# Mutating a nanobody against a molybdopterin synthase sulfur carrier

The target is the sulfur carrier subunit of molybdopterin synthase from Nesterenkonia, a small protein that supplies sulfur for making the molybdenum cofactor.

Target sequence: MSEHETRAVTVRLYAAAAEAAGTHELTVAVDQHPLPLTQLLEELSGRSRELARVCGQSSCLVNGTRTRAEAGTVRPGDIVDVLPPFAGG

Starting nanobody: QVQLQESGGGLVQPGGSLRLSCAASGDIASIDLVGWYRQSPGKQRELVATIMGDDNYFHVYSVKGRFTISRENAKNAWYLQMNSLKPEDTGVYYCHANYDDDGSSWGQGTQVTVSS

Structure prediction before any mutation:
């Protein structure tokens, strides 16, 4: 088992983001930490044009805490939930 | 500062129901988003549902249609109605509150056990 699993962030995707990515969960390797949240989002955006669009409209929770991309960082073991900008079911 | 107290957990049979409550005290005017999370032994804490305001809510896929997050308008309390409970719903359930600009608080947790 490589060290990549211990050096990764779990990204959980919902609604349009999950549709765009084709999955409800991704694992993103974190070679440097703390990793800027903007850089994590850029990695997601590079996986799909539609995911890039949806992530630009989404809110991020880092371990439950609503976190602005410009101010946030992530570390190995962190969980990022990418939520739609509104609810309603 | 905000203090959160969860309640309503317990032991229930599969198919049963529980209603969790999260009561807030302190500087509660700043709360803008509340979430319910759960943690099973040996697993990471995971989002279950979240609500902003009174009617902007979201439920994760594994609980959609079975759980309902809500807020009591006249009280500083949030609820998680859990129906059709399954053994895999077993865990400690936490309430988490986010403030308008920064900061957040966790509750102490309430145990939910779904077992025959």
């Amino acid at each position: 088992m490589s060290e990549h699993e211990t050096r990764a962030v779990t990204v959980r995707l919902y609604a349009a983001a999950a549709e765009a990515a084709g999955t409800h969960e991704l694992t993103v390797a974190v070679d440097q930490h703390p990793l800027p949240l903007t850089q994590l989002l850029e990695e997601l955006s590079g996986r799909s044009r539609e995911l890039a669009r949806v992530c630009g409209q989404s809110s991020c929770l880092v371990n439950g805490t609503r976190t602005r991309a410009e101010a946030g960082t992530v570390r190995p073991g962190d969980i990022v939930d990418v939520l739609p900008p509104f609810a309603g079911g | 500062q905000v203090q959160l107290q969860e309640s309503g957990g317990g032991l229930v049979q599969p198919g049963g129901s529980l209603r969790l409550s999260c009561a807030a005290s302190g500087d509660i005017a700043s709360i803008d988003l509340v979430g319910w999370y759960r943690q099973s032994p040996g697993k990471q804490r995971e989002l279950v549902a979240t609500i902003m305001g009174d009617d902007n809510y979201f439920h994760v896929y594994s609980v959609k249609g079975r759980f309902t997050i809500s807020r009591e308008n006249a009280k500083n309390a949030w609820y998680l109605q859990m129906n059709s409970l399954k053994p895999e719903d077993t865990g400690v359930y936490y309430c988490h509150a986010n403030y308008d600009d920064d900061g957040s608080s966790w509750g102490q947790g309430t145990q939910v056990t779904v077992s025959s």

The site spans target strands bearing Y14, L61, I79 and L83, the G64–R66 loop and the C-terminal tail. Both chains are numbered sequentially, without an antibody numbering scheme. All structures and effects on binding are computed, not measured.

Each candidate is built from the reference, the best design so far, and compared with it. The starting nanobody is the first reference.

## D32E and S104N

Is predicted binding weaker or stronger with D32E and S104N?

Much weaker. In the reference, D32 in CDR1 forms a salt bridge with the target's R66, and S104 in CDR3 hydrogen-bonds to the target's T65. Both replacements are longer polar residues, but the candidate has no reliable pose to show which matters.

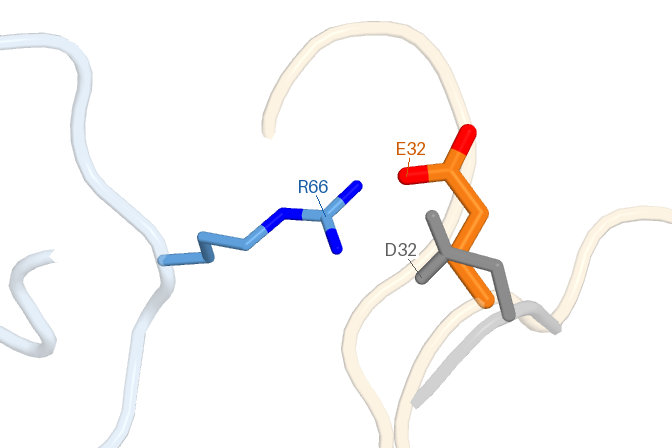
D32E overlaid on the reference pose near the target's R66, with the old side chain gray, the new one orange and target residues blue. Only one of the repeated predictions is pictured each time, with dashes for its possible hydrogen bonds; only those that persist from model to model count as bonds in the text.

## D55N and S104R

Are D55N and S104R predicted to be enhancing, neutral or detrimental?

Strongly detrimental. D55 in CDR2 only grazes the target's G88, while arginine replaces the small hydrogen-bonding serine beside the target's T65. The nanobody becomes more positive, though its placement is too uncertain to blame charge.

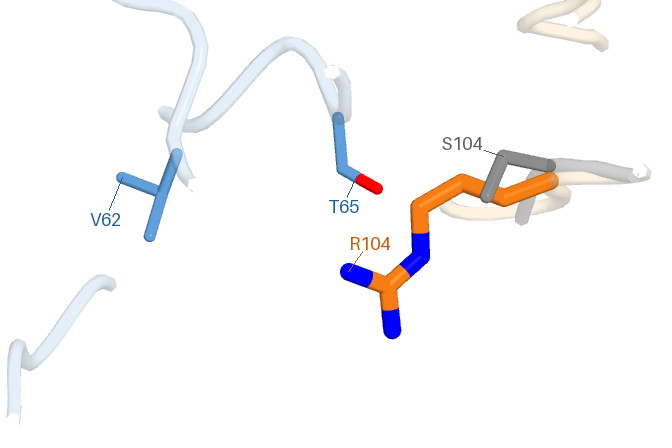
S104R overlaid on the reference pose near the target's V62 and T65.

## D32Q, N56Y and F58Y

Should the nanobody bind better or worse after D32Q, N56Y and F58Y?

Worse, by prediction. Glutamine removes the charge that pairs with the target's R66. In CDR2, N56 skims the target's A87 and G88, and F58 rests on its Y14 and L83. No dependable pose shows what the tyrosines do there.

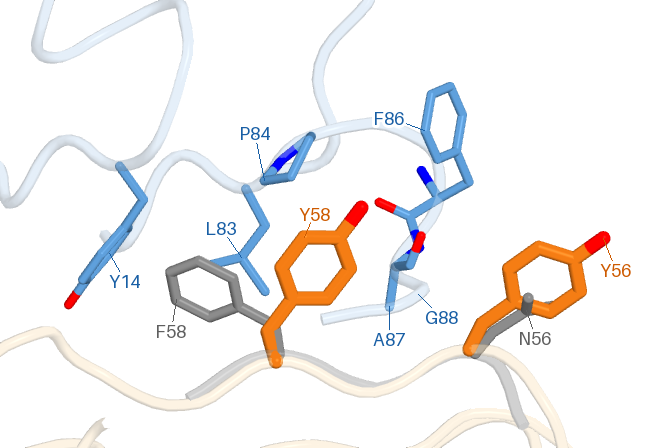
F58Y and N56Y overlaid on the reference pose near the target's Y14, L83, F86 and A87.

## L33M, Y57T and S104A

Do L33M, Y57T and S104A improve predicted binding?

No, they worsen it. L33 in CDR1 only brushes the target's R66, but threonine removes the CDR2 ring lying on the target's G88 and G89, and alanine cannot keep serine's hydrogen bond. The new contacts are unresolved.

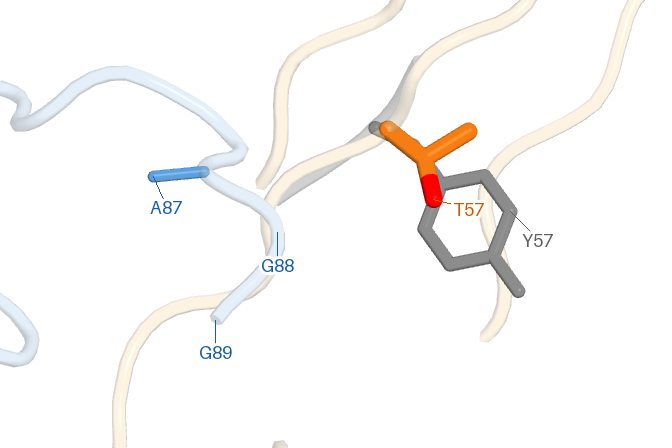
Y57T beside the target's A87, G88 and G89.

## D32E and Y57F

Is a candidate with D32E and Y57F likely to gain or lose affinity?

It is predicted to lose a great deal. Both changes look mild, keeping the charge that meets the target's R66 and the ring that covers its terminal glycines. Yet no convincing pose emerges, and the old contacts do not explain why.

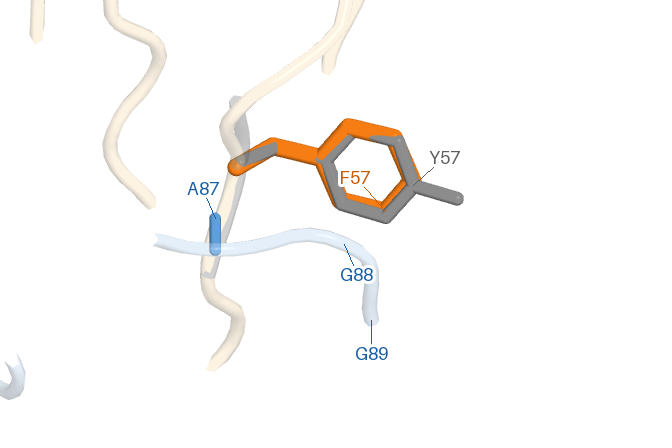
Y57F overlaid on the reference pose near the target's A87, G88 and G89.

## Y57F and S104T

Do Y57F and S104T make modelled binding weaker or stronger?

Weaker. The ring by the target's tail loses its hydroxyl, and the serine by the target's T65 gains a methyl group. The pose is again uncertain. Y57F is shared with the previous candidate, but its own effect is not isolated.

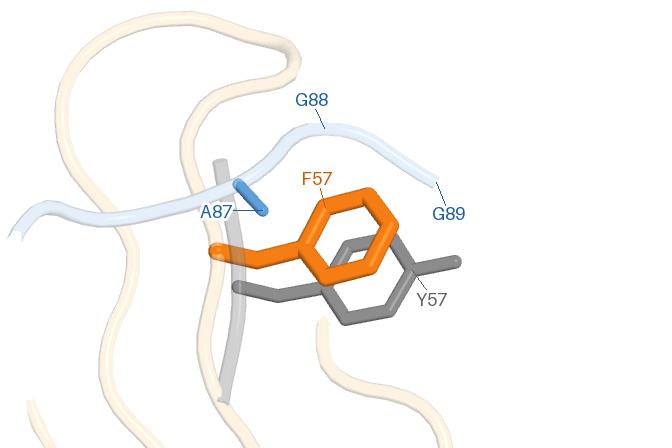
Y57F beside the target's A87, G88 and G89.

## L33S and N98D

What is the expected effect of L33S and N98D on affinity?

Very detrimental, with no settled pose. Serine shrinks a marginal contact with the target's R66. N98 in CDR3 hydrogen-bonds to the target's backbone at G64 and R66, and aspartate lacks its donor group, which may contribute.

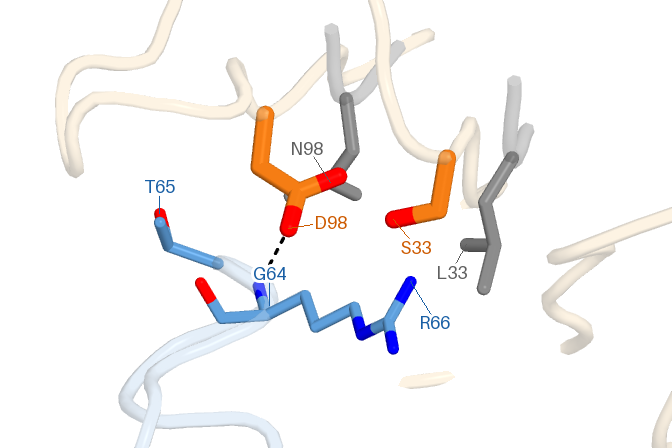
N98D and L33S beside the target's G64, T65 and R66.

## M52F, D55G and S104A

Would binding be better or worse after M52F, D55G and S104A?

Far worse, in the model. M52 in CDR2, at the fringe of the target's R66, becomes a rigid ring. Glycine may loosen that loop, and alanine gives up the bond to the target's T65. Without a trustworthy pose, the cause stays open.

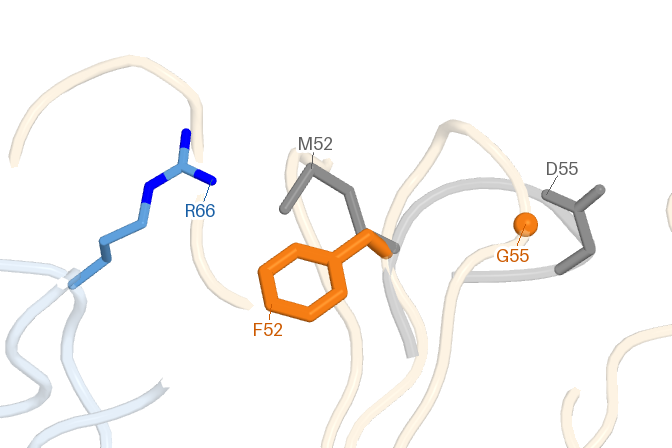
M52F and D55G overlaid on the reference pose near the target's R66.

## M52E and F58Y

Are M52E and F58Y predicted to improve binding?

Yes. Where methionine hardly reached the target's R66, E52 forms a salt bridge with it. Y58 keeps phenylalanine's contacts with the target's Y14 and L83 and adds F86, while the nanobody's L33 settles against R66.

An acid suits the arginine and a ring suits the hydrophobic patch, so either mutation could contribute. Both carry forward in the new reference.

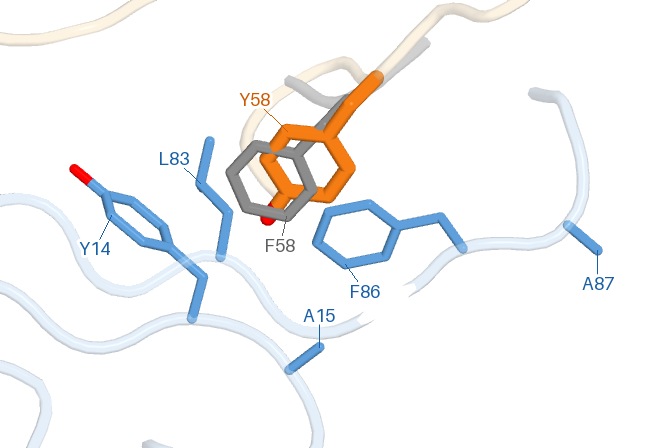
F58Y beside the target's Y14, L83 and F86.

## D32Q and D102T

Are D32Q and D102T likely to raise or lower affinity?

They are predicted to lower it. The D32 salt bridge to the target's R66 dwindles to a faint touch from Q32. In CDR3, D102 grazes the target's T65, whereas T102 makes no lasting contact. Removing acids near an arginine plausibly costs attraction.

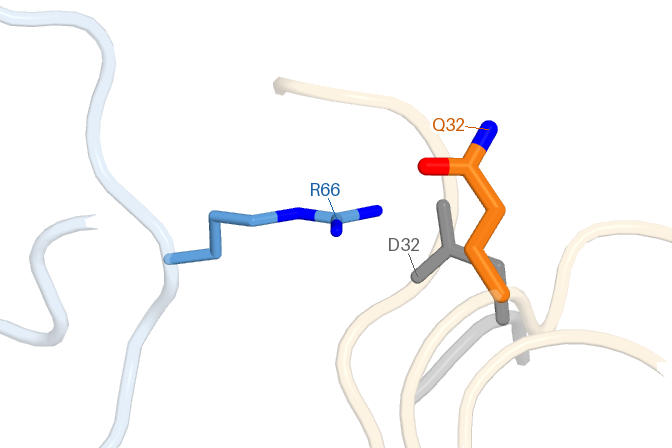
D32Q beside the target's R66.

## L33F and N56Y

With L33F and N56Y, is binding expected to be weaker or stronger?

Weaker. F33 keeps leucine's contact with the target's R66 and also reaches its L61. Y56 skims the target's P85 and F86, where asparagine skimmed only F86. These added contacts do not account for the decline.

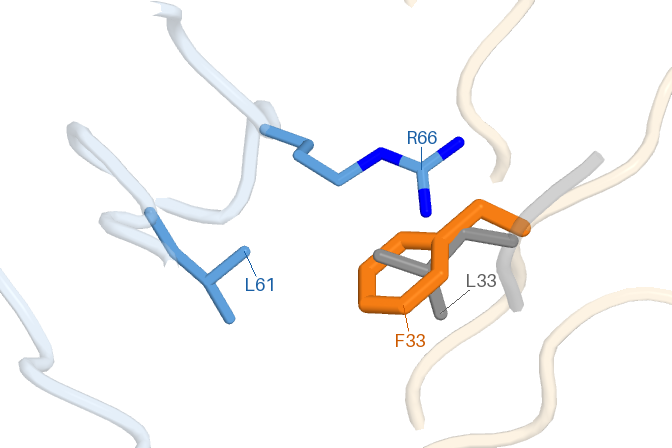
L33F beside the target's L61 and R66.

## L33W, H96T and S104H

Do L33W, H96T and S104H come out as enhancing, neutral or detrimental?

Severely detrimental to predicted affinity, with no clear pose. H96 in CDR3 lies against the target's G64 and hydrogen-bonds to its backbone, which threonine may be too short to do. Tryptophan and histidine add bulk by the target's R66 and T65, respectively.

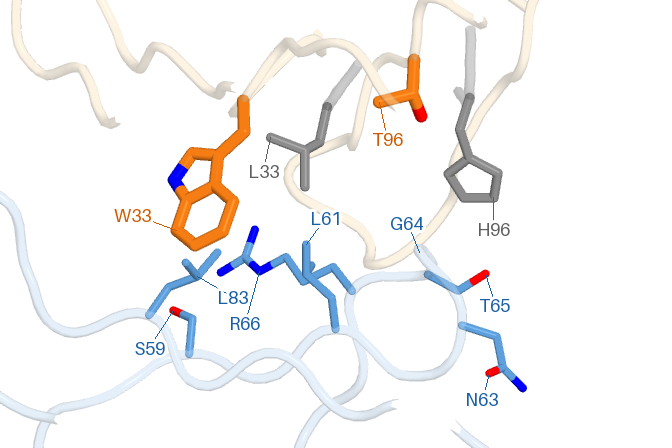
L33W and H96T near the target's L61, G64, T65 and R66.

## D32A and Y58P

Does the nanobody bind better or worse after D32A and Y58P?

Much worse, as computed, and it cannot be placed reliably. Alanine removes a salt bridge to the target's R66. Proline removes the ring on the target's Y14, L83 and F86 and may distort the nanobody's backbone. Either loss could be responsible.

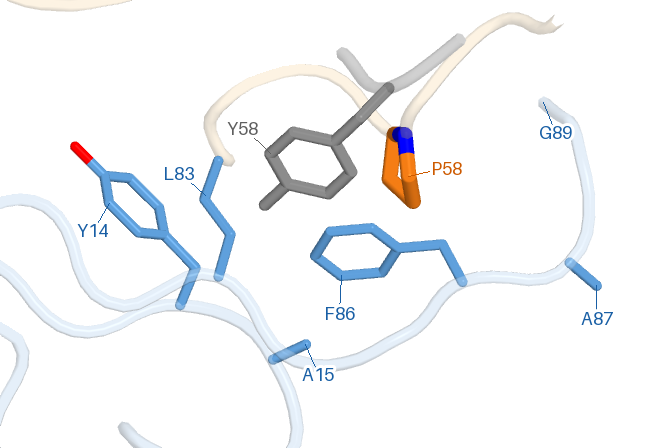
Y58P overlaid on the reference pose near the target's Y14, L83 and F86.

## T50E and Y57M

Do T50E and Y57M help predicted binding?

No, they harm it greatly. T50 in CDR2 lightly touches the target's L61, a greasy neighbor that may suit glutamate poorly. Methionine replaces the flat ring on the target's G88 and G89. No firm pose separates these possibilities.

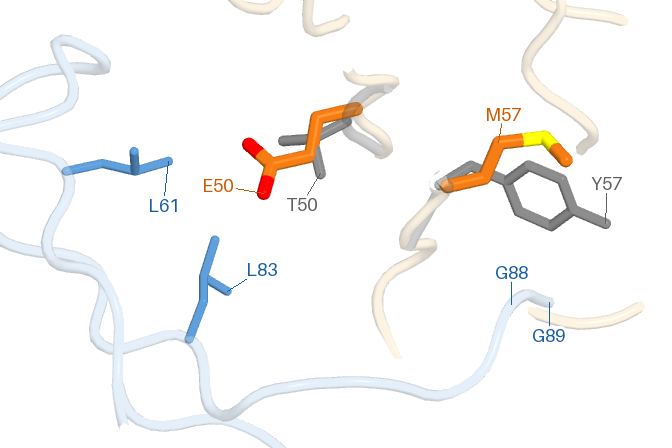
Y57M and T50E overlaid on the reference pose near the target's L61, L83, G88 and G89.

## L33F, N56Y and D102T

Should a candidate with L33F, N56Y and D102T gain or lose affinity?

It is expected to lose affinity. F33 again spans the target's L61 and R66, and T102 drops aspartate's slight contact with the target's T65. Y56 goes beyond asparagine's light touch, resting on the target's F86 and A87 and hydrogen-bonding to the F86 backbone. A richer local contact need not improve the whole interface.

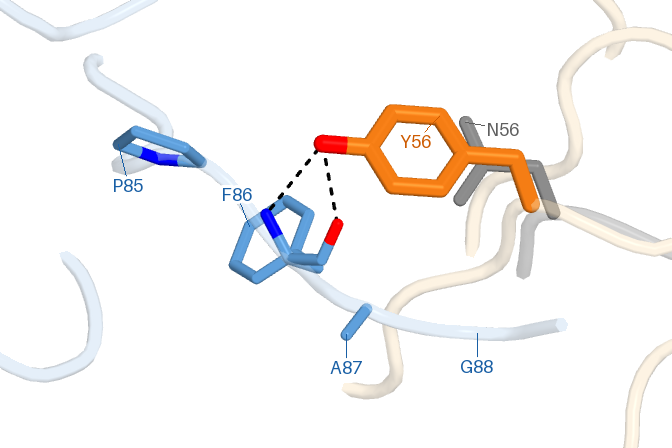
N56Y beside the target's P85, F86, A87 and G88.

## E52N, D55G and Y57T

Is the modelled interaction weaker or stronger with E52N, D55G and Y57T?

Far weaker, with the pose in doubt. D55 has no stable target contact to lose, but asparagine cannot keep the E52 salt bridge to the target's R66, and threonine removes the ring on the target's tail. The lost charge is one plausible cause.

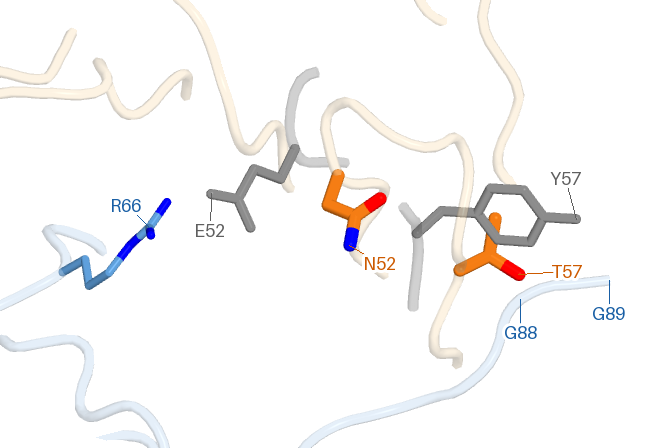
Y57T and E52N near the target's R66, G88 and G89.

## L33E and H59Q

How do L33E and H59Q affect predicted affinity?

They are highly detrimental. The nanobody's L33 lies against the target's R66, and its H59 in CDR2 hydrogen-bonds to the target's G89 backbone. Another acid might seem to suit R66, but could repel the nanobody's own D32 and E52. No credible pose tests that idea.

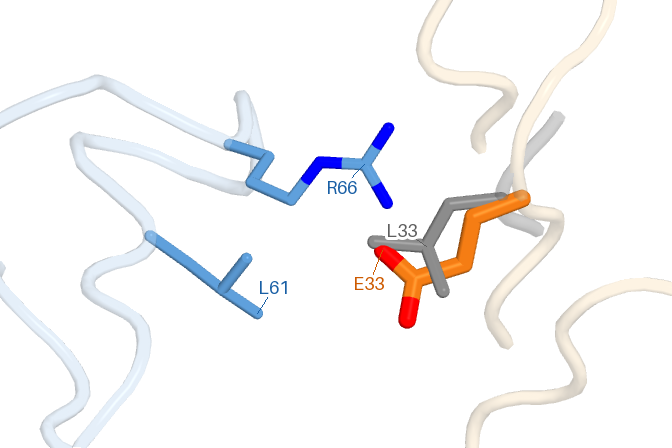
L33E overlaid on the reference pose near the target's L61 and R66.

## D55R, N56Y and S104V

Is binding predicted to be better or worse after D55R, N56Y and S104V?

Far better. Y56 lies against the target's P85 and F86, good partners for an aromatic ring, where asparagine only grazed F86. R55, like the aspartate before it, makes no persistent contact. V104 trades serine's hydrogen bond for a light touch on the target's G64 and T65, so that bond is dispensable here.

The pose also shifts. In the framework, Y37 and Q44 gain hydrogen bonds to the target's backbone at G64 and G77, respectively, and E46 settles against the target's R12. The nanobody's L33 leaves R66, its L47 leaves L83, and its R45 backbone loses a hydrogen bond to R12.

N56Y also appears in candidates that fare worse, so the gain can be credited only to the combination. All three mutations carry forward.

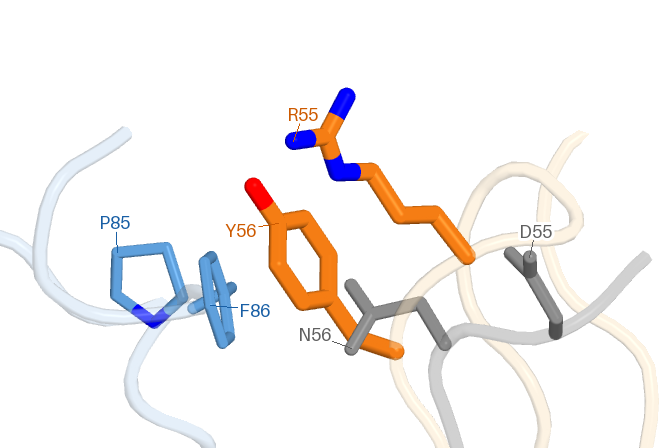
N56Y and D55R near the target's P85 and F86, with the earlier nanobody overlaid on this candidate's pose.

## What does this target want from a binder?

The best design carries M52E, D55R, N56Y, F58Y and S104V. It has a confidently modelled interface and is predicted to bind far better than the starting nanobody.

Final sequence: QVQLQESGGGLVQPGGSLRLSCAASGDIASIDLVGWYRQSPGKQRELVATIEGDRYYYHVYSVKGRFTISRENAKNAWYLQMNSLKPEDTGVYYCHANYDDDGVSWGQGTQVTVSS

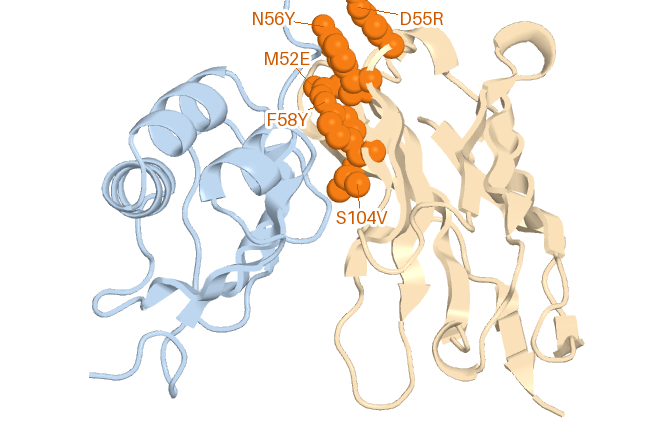
The final complex, with the target pale blue, the nanobody pale orange and side chains that differ from the start as orange spheres.

The predictions favor acids around the target's R66. The nanobody's D32, E52 and D102 all form salt bridges with it, and D102 also pairs with the target's R68. In the same loop, the target's G64 backbone takes hydrogen bonds from the nanobody's Y37, H96 and N98, which favors keeping those polar side chains.

They also favor aromatic rings on the target's hydrophobic patch, with the nanobody's Y58 on Y14, L83 and P84, and its Y56 on P85 and F86. The framework extends the interface: E46 pairs with the target's R12, Q44 meets its G77 and I79, and L47 rests on its Y14 and D81.

The predictions argue against neutralizing the acids, shortening H96, putting proline at nanobody position 58 or adding acids at its positions 33, 50 and 98. Every candidate that replaces the nanobody's L33 or Y57 also fares worse. Because mutations always come in groups, these cautions remain inferences about individual positions.